The target is the 16S rRNA (guanine(966)-N(2))-methyltransferase RsmD from Candidatus Pelagibacterales.

Target sequence: MRIISGKFKGKKINLPVDKTTRPLRDLVKESLFNVIEHSNKININIKNSVILDLFSGSGSFGLEALSRGAKKCLFVENYTNAFISLNENIKKLKCHENCLLIKLDCFEFIENLQKNELKLDIIFLDPPYKEEKINFLIEKILKINILNKSGIIIIHRHRKDNIRITEKMNVVDLRLYGVSKIIFGN

Starting binder, a minibinder: MSEDEIEVEIELEVEGRKITIEVRIEKDPKFATVFAKYKNIEILKTGPPENPGSREIAELIVTYYKIS

Modelled complex:
Amino acid sequence: MRIISGKFKGKKINLPVDKTTRPLRDLVKESLFNVIEHSNKININIKNSVILDLFSGSGSFGLEALSRGAKKCLFVENYTNAFISLNENIKKLKCHENCLLIKLDCFEFIENLQKNELKLDIIFLDPPYKEEKINFLIEKILKINILNKSGIIIIHRHRKDNIRITEKMNVVDLRLYGVSKIIFGN
Amino acid sequence: MSEDEIEVEIELEVEGRKITIEVRIEKDPKFATVFAKYKNIEILKTGPPENPGSREIAELIVTYYKIS
Repeated sequence: MRIISGKFKGKKINLPVDKTTRPLRDLVKESLFNVIEHSNKININIKNSVILDLFSGSGSFGLEALSRGAKKCLFVENYTNAFISLNENIKKLKCHENCLLIKLDCFEFIENLQKNELKLDIIFLDPPYKEEKINFLIEKILKINILNKSGIIIIHRHRKDNIRITEKMNVVDLRLYGVSKIIFGN
Repeated sequence: MSEDEIEVEIELEVEGRKITIEVRIEKDPKFATVFAKYKNIEILKTGPPENPGSREIAELIVTYYKIS
């Protein structure tokens, strides 16, 4: 798994040794970022953006955003082996000044998060594909109003996921890439 | 445990608010890594040895827990 574009282009992202994390495939990641950068439905510039990478794993999404010029990425990951791998990737890429790593359950992190000066441009949600409580997370994010103007939520799900996304989120775009479903909303 | 590790409690003031965090610092010649723990949250920040980013951690904790 690798960085596709930007200042870290071609650098490898290491996975946890036990292989329990589900990586964001390079082709799906490339397509996802092409939508962010080129869709007329999305008014976010990755350059100087602030990213929240939830269920970050080894950081494939957040590190790609940093490579493309994001200002800062907050990574939330509760699985120790993924958290260790994420830190090693950050050290290898020498992007630590732009990163903040939070070892906590993502539902707990968002549930207790207060409206504050934390203002985000992109929130990426890549929960385990069996996660059934995604709507509670989305609704809380929208309720606490931590997105900047024009900010977006990006959700990665399995194509066969039957969970209907809450009507409280406006779905801006939906894309299918092989077995992956990517939902853009605000 | 490495002799390059330090465990301390640090009191920080952010925007007139004081918090106390448990901090473990691991150093090598190029980096200092701060492992900060407050209640049930653990935050990791890596930076240069002279400025490891402990203030940024405190700012997040103050913000996250709505500390007054």

Every structure here is a computed model of binder and target together, and every binding outcome is a prediction, not a measurement.

Round 1 makes two changes in the binder's fourth strand, K45E and G47S. The starting design has no reliable placement on the target, so neither old residue has known contacts. The model suggests that the pair lowers affinity. The variant can't be placed with confidence either, leaving the drop unexplained, and both changes are discarded.

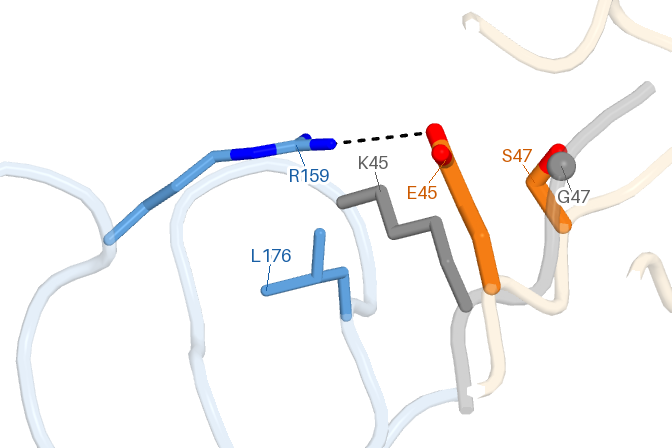
K45E and G47S with target R159 and L176, the old binder overlaid on the new pose; old side chains are gray, new ones orange and target residues blue. Dashes in these pictures mark polar contacts in a single prediction; a bond that most other predictions lack is treated as absent in the text.

Round 2 tries F31L in the third strand and I43L in the fourth, again with no known contacts. What this variant does to predicted binding is essentially nothing. Both swaps stay hydrophobic, but the docking remains too uncertain to interpret, and the starting design stays.

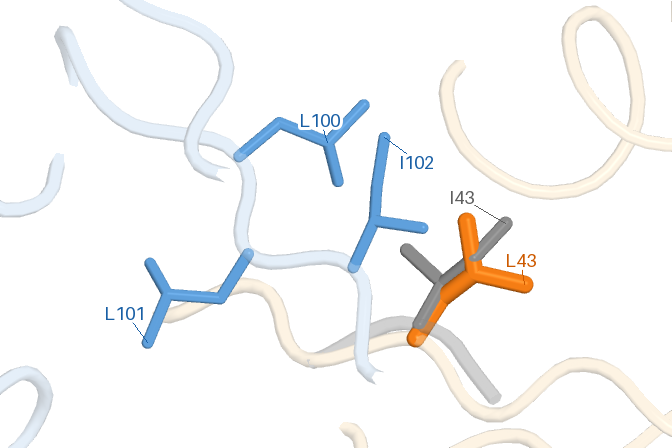
I43L with target L100, L101 and I102.

Round 3 pairs a charge reversal in the fourth strand, E42K, with Y64L in the binder's helix. Neither old residue has an established partner. Carrying both, the binder is predicted to bind worse than the starting design. There is still no trustworthy pose to say why, and neither change is kept.

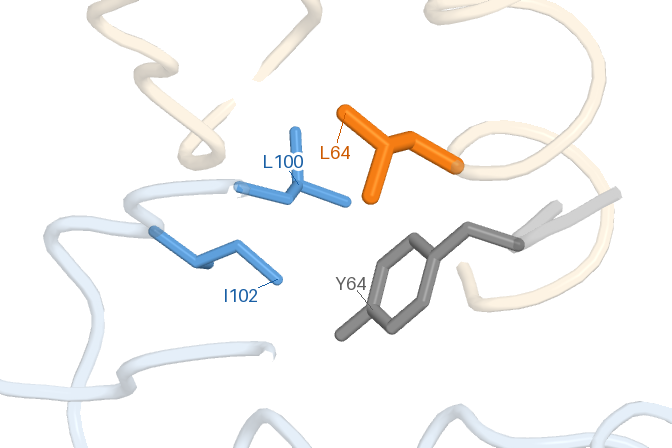
Y64L with target L100 and I102, the old binder overlaid on the new pose.

Round 4 replaces two threonines whose contacts are likewise unknown, with T46I in the fourth strand and T63K in the helix. With these changes, the starting design is expected to be outperformed. The binder now settles into a definite position, with I46 against target I90, K91 and H96, while K63 makes no consistent contact. Trading a hydroxyl for more hydrocarbon plausibly suits I90 and the long stem of K91, though the changes aren't tested separately. Both are carried forward.

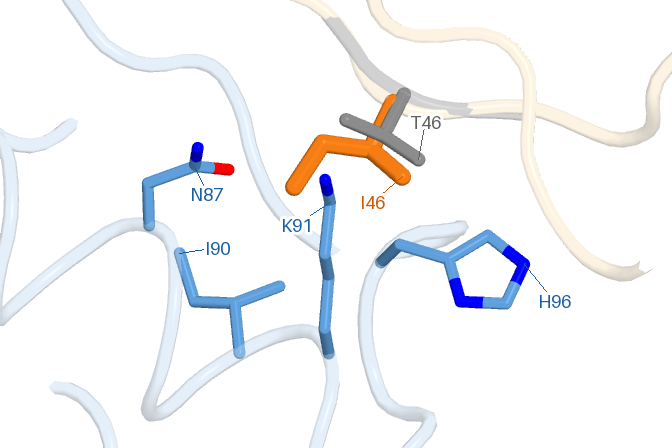
T46I with target N87, I90, K91 and H96.

Round 5 makes the change I43A, shortening a fourth-strand residue that rests on target L100. This weakens predicted affinity sharply, and the model can no longer place the binder reliably. Alanine probably leaves a gap against the leucine, and it also favors strands less than isoleucine does. I43 stays.

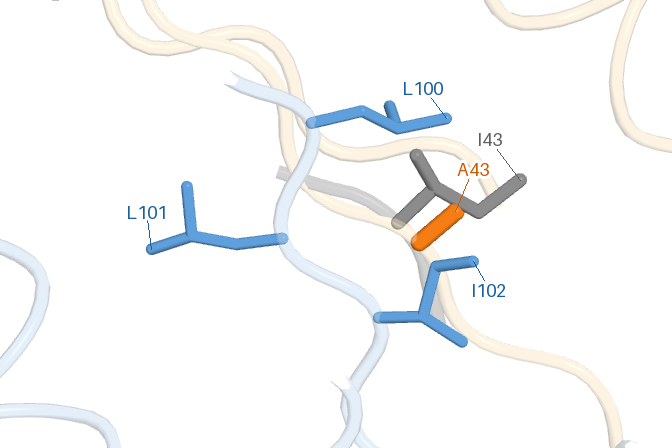
I43A with target L100, L101 and I102.

Round 6 tries I41L on the same strand, where the isoleucine sits against target I102 and L104. The model suggests that this raises affinity. Yet L41 only grazes I102, L104 and F109, so tighter packing isn't an evident cause. Elsewhere, binder K30 is no longer close to target K94, and relief of that repulsion between positive charges may help. This becomes the best design so far.

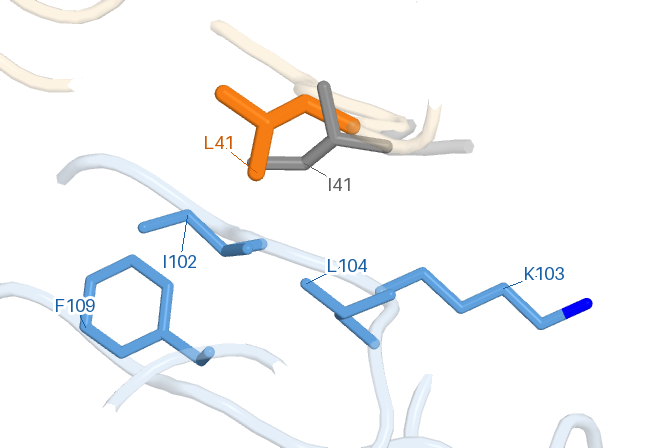
I41L with target I102, K103, L104 and F109.

Round 7 combines F31Y and G47R. Binder F31 lies against target K91 and H96, and G47, in the fourth strand, just brushes H96. The predicted effect is to reduce binding. The binder docks differently, with Y31 touching only H96 and R47 finding no stable partner. Lost packing on K91 may matter, but two changes and a shifted pose make the cause hard to assign. Both are dropped.

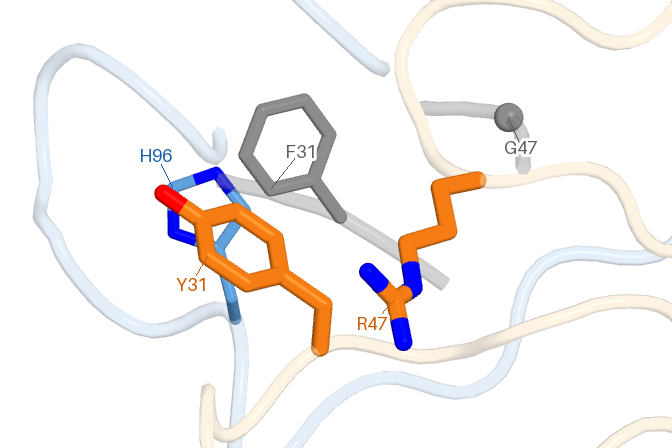
F31Y and G47R with target H96, the old binder overlaid on the new pose.

Round 8 turns to the binder's helix with L60S. The leucine presses on target L100 and I102. Carrying serine, the binder is predicted to bind far worse than the best design so far, and it loses its defined pose. A small polar side chain is probably a poor cover for those two greasy residues, so L60 remains.

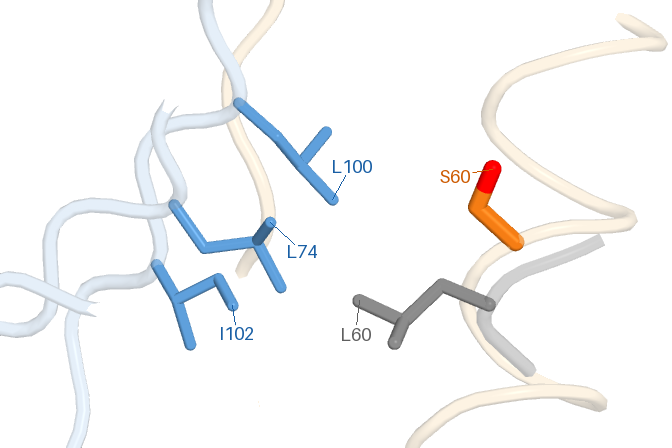
L60S with target L74, L100 and I102.

Round 9 makes the change N40D in a binder loop, where the asparagine hydrogen-bonds to target E108. With this change, the best design so far is expected to remain the better binder. Aspartate has nearly the same shape, but it lacks the amide that can donate a hydrogen bond, and it puts a negative charge beside the glutamate. An attraction has likely become a repulsion, and N40 is retained.

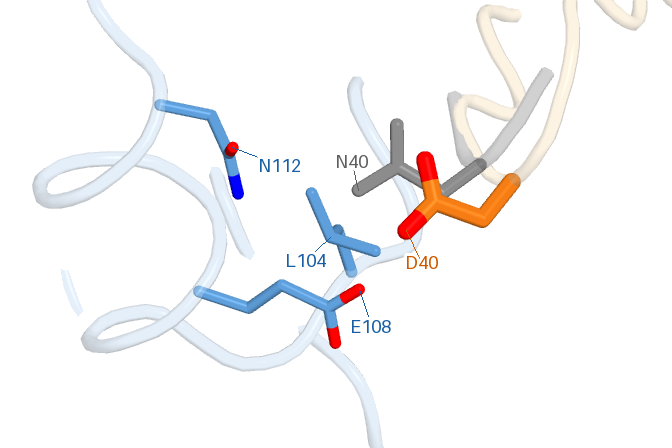
N40D with target L104, E108 and N112.

Round 10 tries L44D in the fourth strand. Binder L44 nestles against target F83, N87 and L101, and its backbone hydrogen-bonds to that of L101. Predicted affinity falls steeply, and no dependable pose remains. Burying a charge against phenylalanine and leucine is probably costly, and aspartate, a poor strand former, may also unsettle the backbone pairing. The change is discarded.

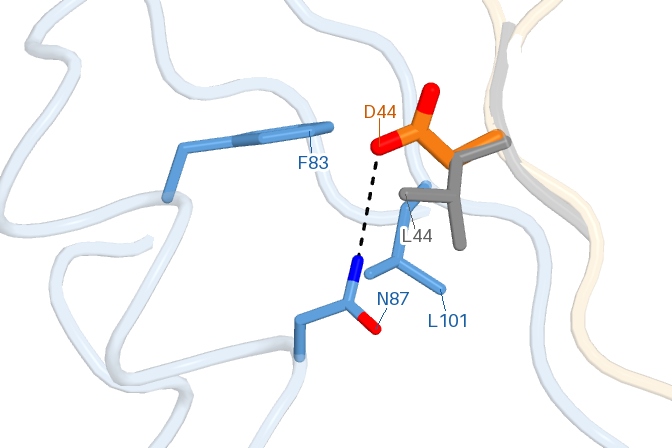
L44D with target F83, N87 and L101.

Round 11 changes two neighbors, I43M and L44F. Binder I43 contacts target L100, while L44 contacts F83, N87 and L101. The model suggests that affinity ends up much lower than before. M43 reaches both L100 and I102, and F44 keeps F83, L101 and the backbone bond but loses N87. Elsewhere, binder L41 gains packing on target L104, and binder E56 comes off target L100. These contacts hardly explain so large a drop. Shape may matter as well as hydrophobicity, but neither change can be singled out, and neither is kept.

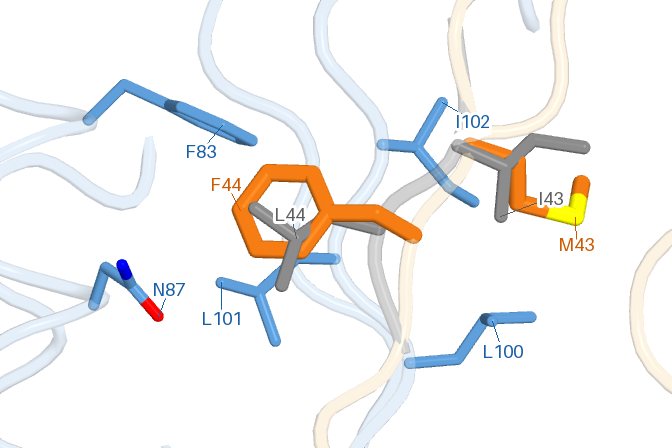
L44F and I43M with target F83, N87, L100, L101 and I102.

Round 12 makes the single change G47F, at the glycine that skims target H96. The predicted effect is to improve binding. F47 itself has no lasting contact with the target, so the benefit looks indirect, perhaps from stiffening the strand or reseating the binder. Binder L41 now packs on target L104, I43 reaches target I102, and Y64 hydrogen-bonds to target K72. Meanwhile, binder K45 gives up its hydrogen bonds to the backbone of target H96, E97 and C99. F47 joins the best design so far.

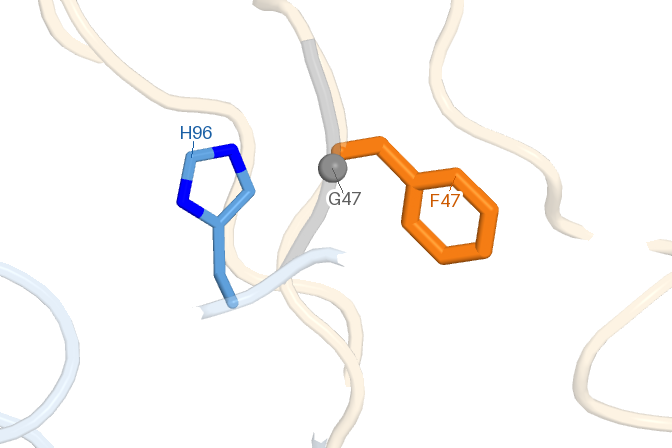
G47F with target H96.

Round 13 pairs F31N with I46T, which restores the original threonine. Binder F31 and I46 both lean on target K91 and H96, and I46 also on I90. Carrying these changes, the binder is predicted to bind far worse than the best design so far. T46 keeps only H96, and N31 scarcely reaches it. Farther off, binder I43, Y64 and Y65 lose packing on target I102, E117 and N112, respectively. Smaller, more polar side chains probably leave the I90 and K91 patch uncovered, though the blame can't be divided. Both changes are dropped.

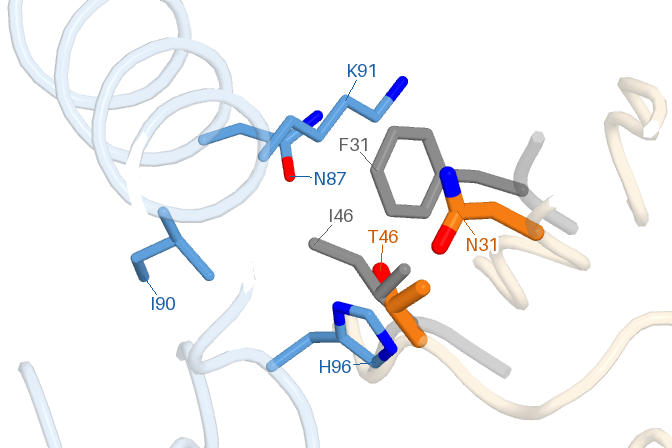
I46T and F31N with target N87, I90, K91 and H96.

Round 14 tries Y64W in the helix. The tyrosine hydrogen-bonds to target K72, lies against L100, E117 and L118, and shares a backbone hydrogen bond with Q114. With tryptophan, the best design so far is expected to be roughly matched. W64 keeps the backbone bond, loses the bond to K72, and packs on L74, L100, I102 and L113. Binder K45 regains its bonds to the target backbone, while binder I43, K63 and K66 lose packing on target I102, E117 and L113, respectively. Gains and losses seem to cancel, and Y64 stays.

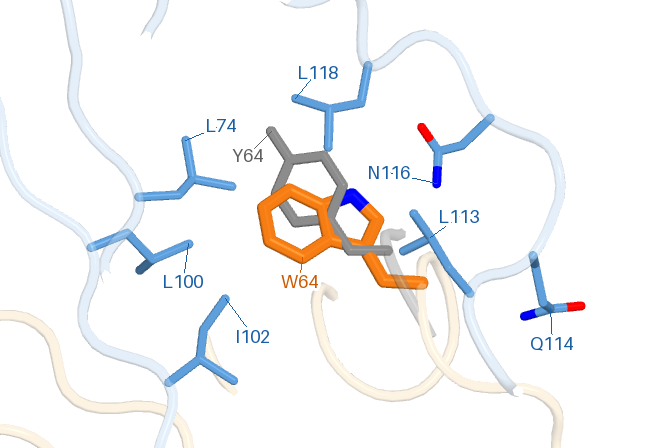
Y64W with target L74, L100, I102, L113, Q114, N116 and L118.

Round 15 shortens two fourth-strand residues with E42D and I43V. The backbone of binder E42 hydrogen-bonds to that of target K103, and I43 sits on target L100 and I102. The pair greatly weakens predicted affinity, and the binder's placement becomes uncertain. Aspartate may disfavor the strand pairing and valine may underfill the space, but either could be responsible. Neither is kept.

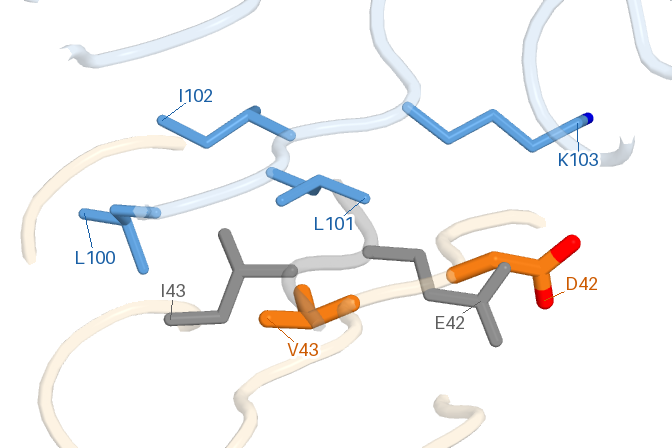
E42D and I43V with target L100, L101, I102 and K103.

Round 16 makes two changes in the helix, I57V and V62L. Binder I57 has no regular target contact, and V62 only brushes target Q114. The model suggests that the pair raises affinity. The new residues touch no more than the old ones did, so the effect may come from how the helix sits. Binder K45 gains packing on target L100, and Y64 gains target L74 and F109 while losing its bond to K72. Binder I43 and K63 come away from target I102 and E117, respectively. Both changes are kept, with no way to credit one alone.

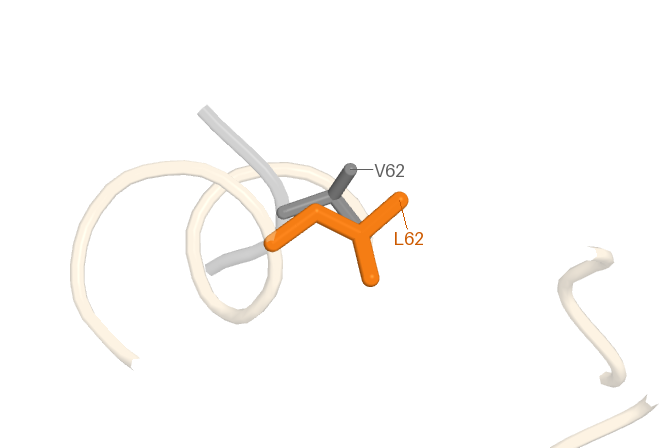
V62L, with no target residue near enough to be drawn.

That variant is the best design overall, carrying I41L, T46I, G47F, I57V, V62L and T63K. It has a confidently modelled interface and is predicted to bind far better than the start.

Final binder: MSEDEIEVEIELEVEGRKITIEVRIEKDPKFATVFAKYKNLEILKIFPPENPGSREVAELILKYYKIS

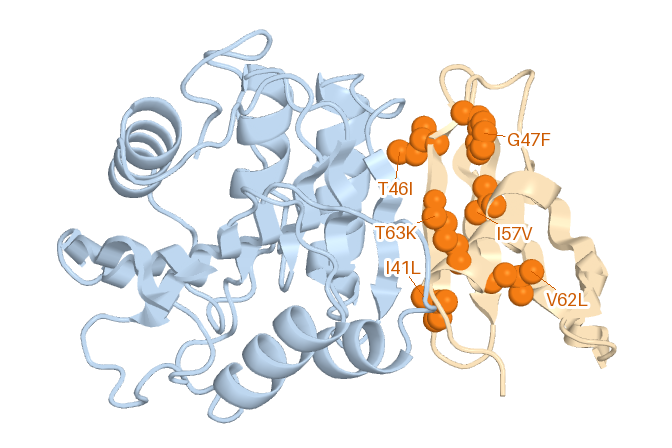
The whole final complex, with the target pale blue, the binder pale orange and side chains that differ from the start as orange spheres.

For this target, the predictions favor a binder strand that pairs with the backbone of target L101 and K103, here through binder L44 and E42, with well-fitted hydrophobic side chains around it. Binder I43 and L60 cover target L100, L44 meets target F83, N87 and L101, and L41 rests on target L104. Binder F31 and I46 together cover the patch at target I90, K91 and H96. Position 64 accommodates a large aromatic, tyrosine or tryptophan, against target L74, L100 and L113.

At the edges, the models favor a neutral hydrogen-bond donor at binder position 40, facing target E108. The final model also has binder T33 hydrogen-bonded to target K91, and Y65 and K66 against target N112, though none of those positions is varied. Residues with little direct contact are worth exploring too, as phenylalanine at 47 shows.

The predictions argue against small or polar replacements at the hydrophobic positions, a negative charge at 40 or 44, and assuming that similar residues are interchangeable along positions 42 to 44.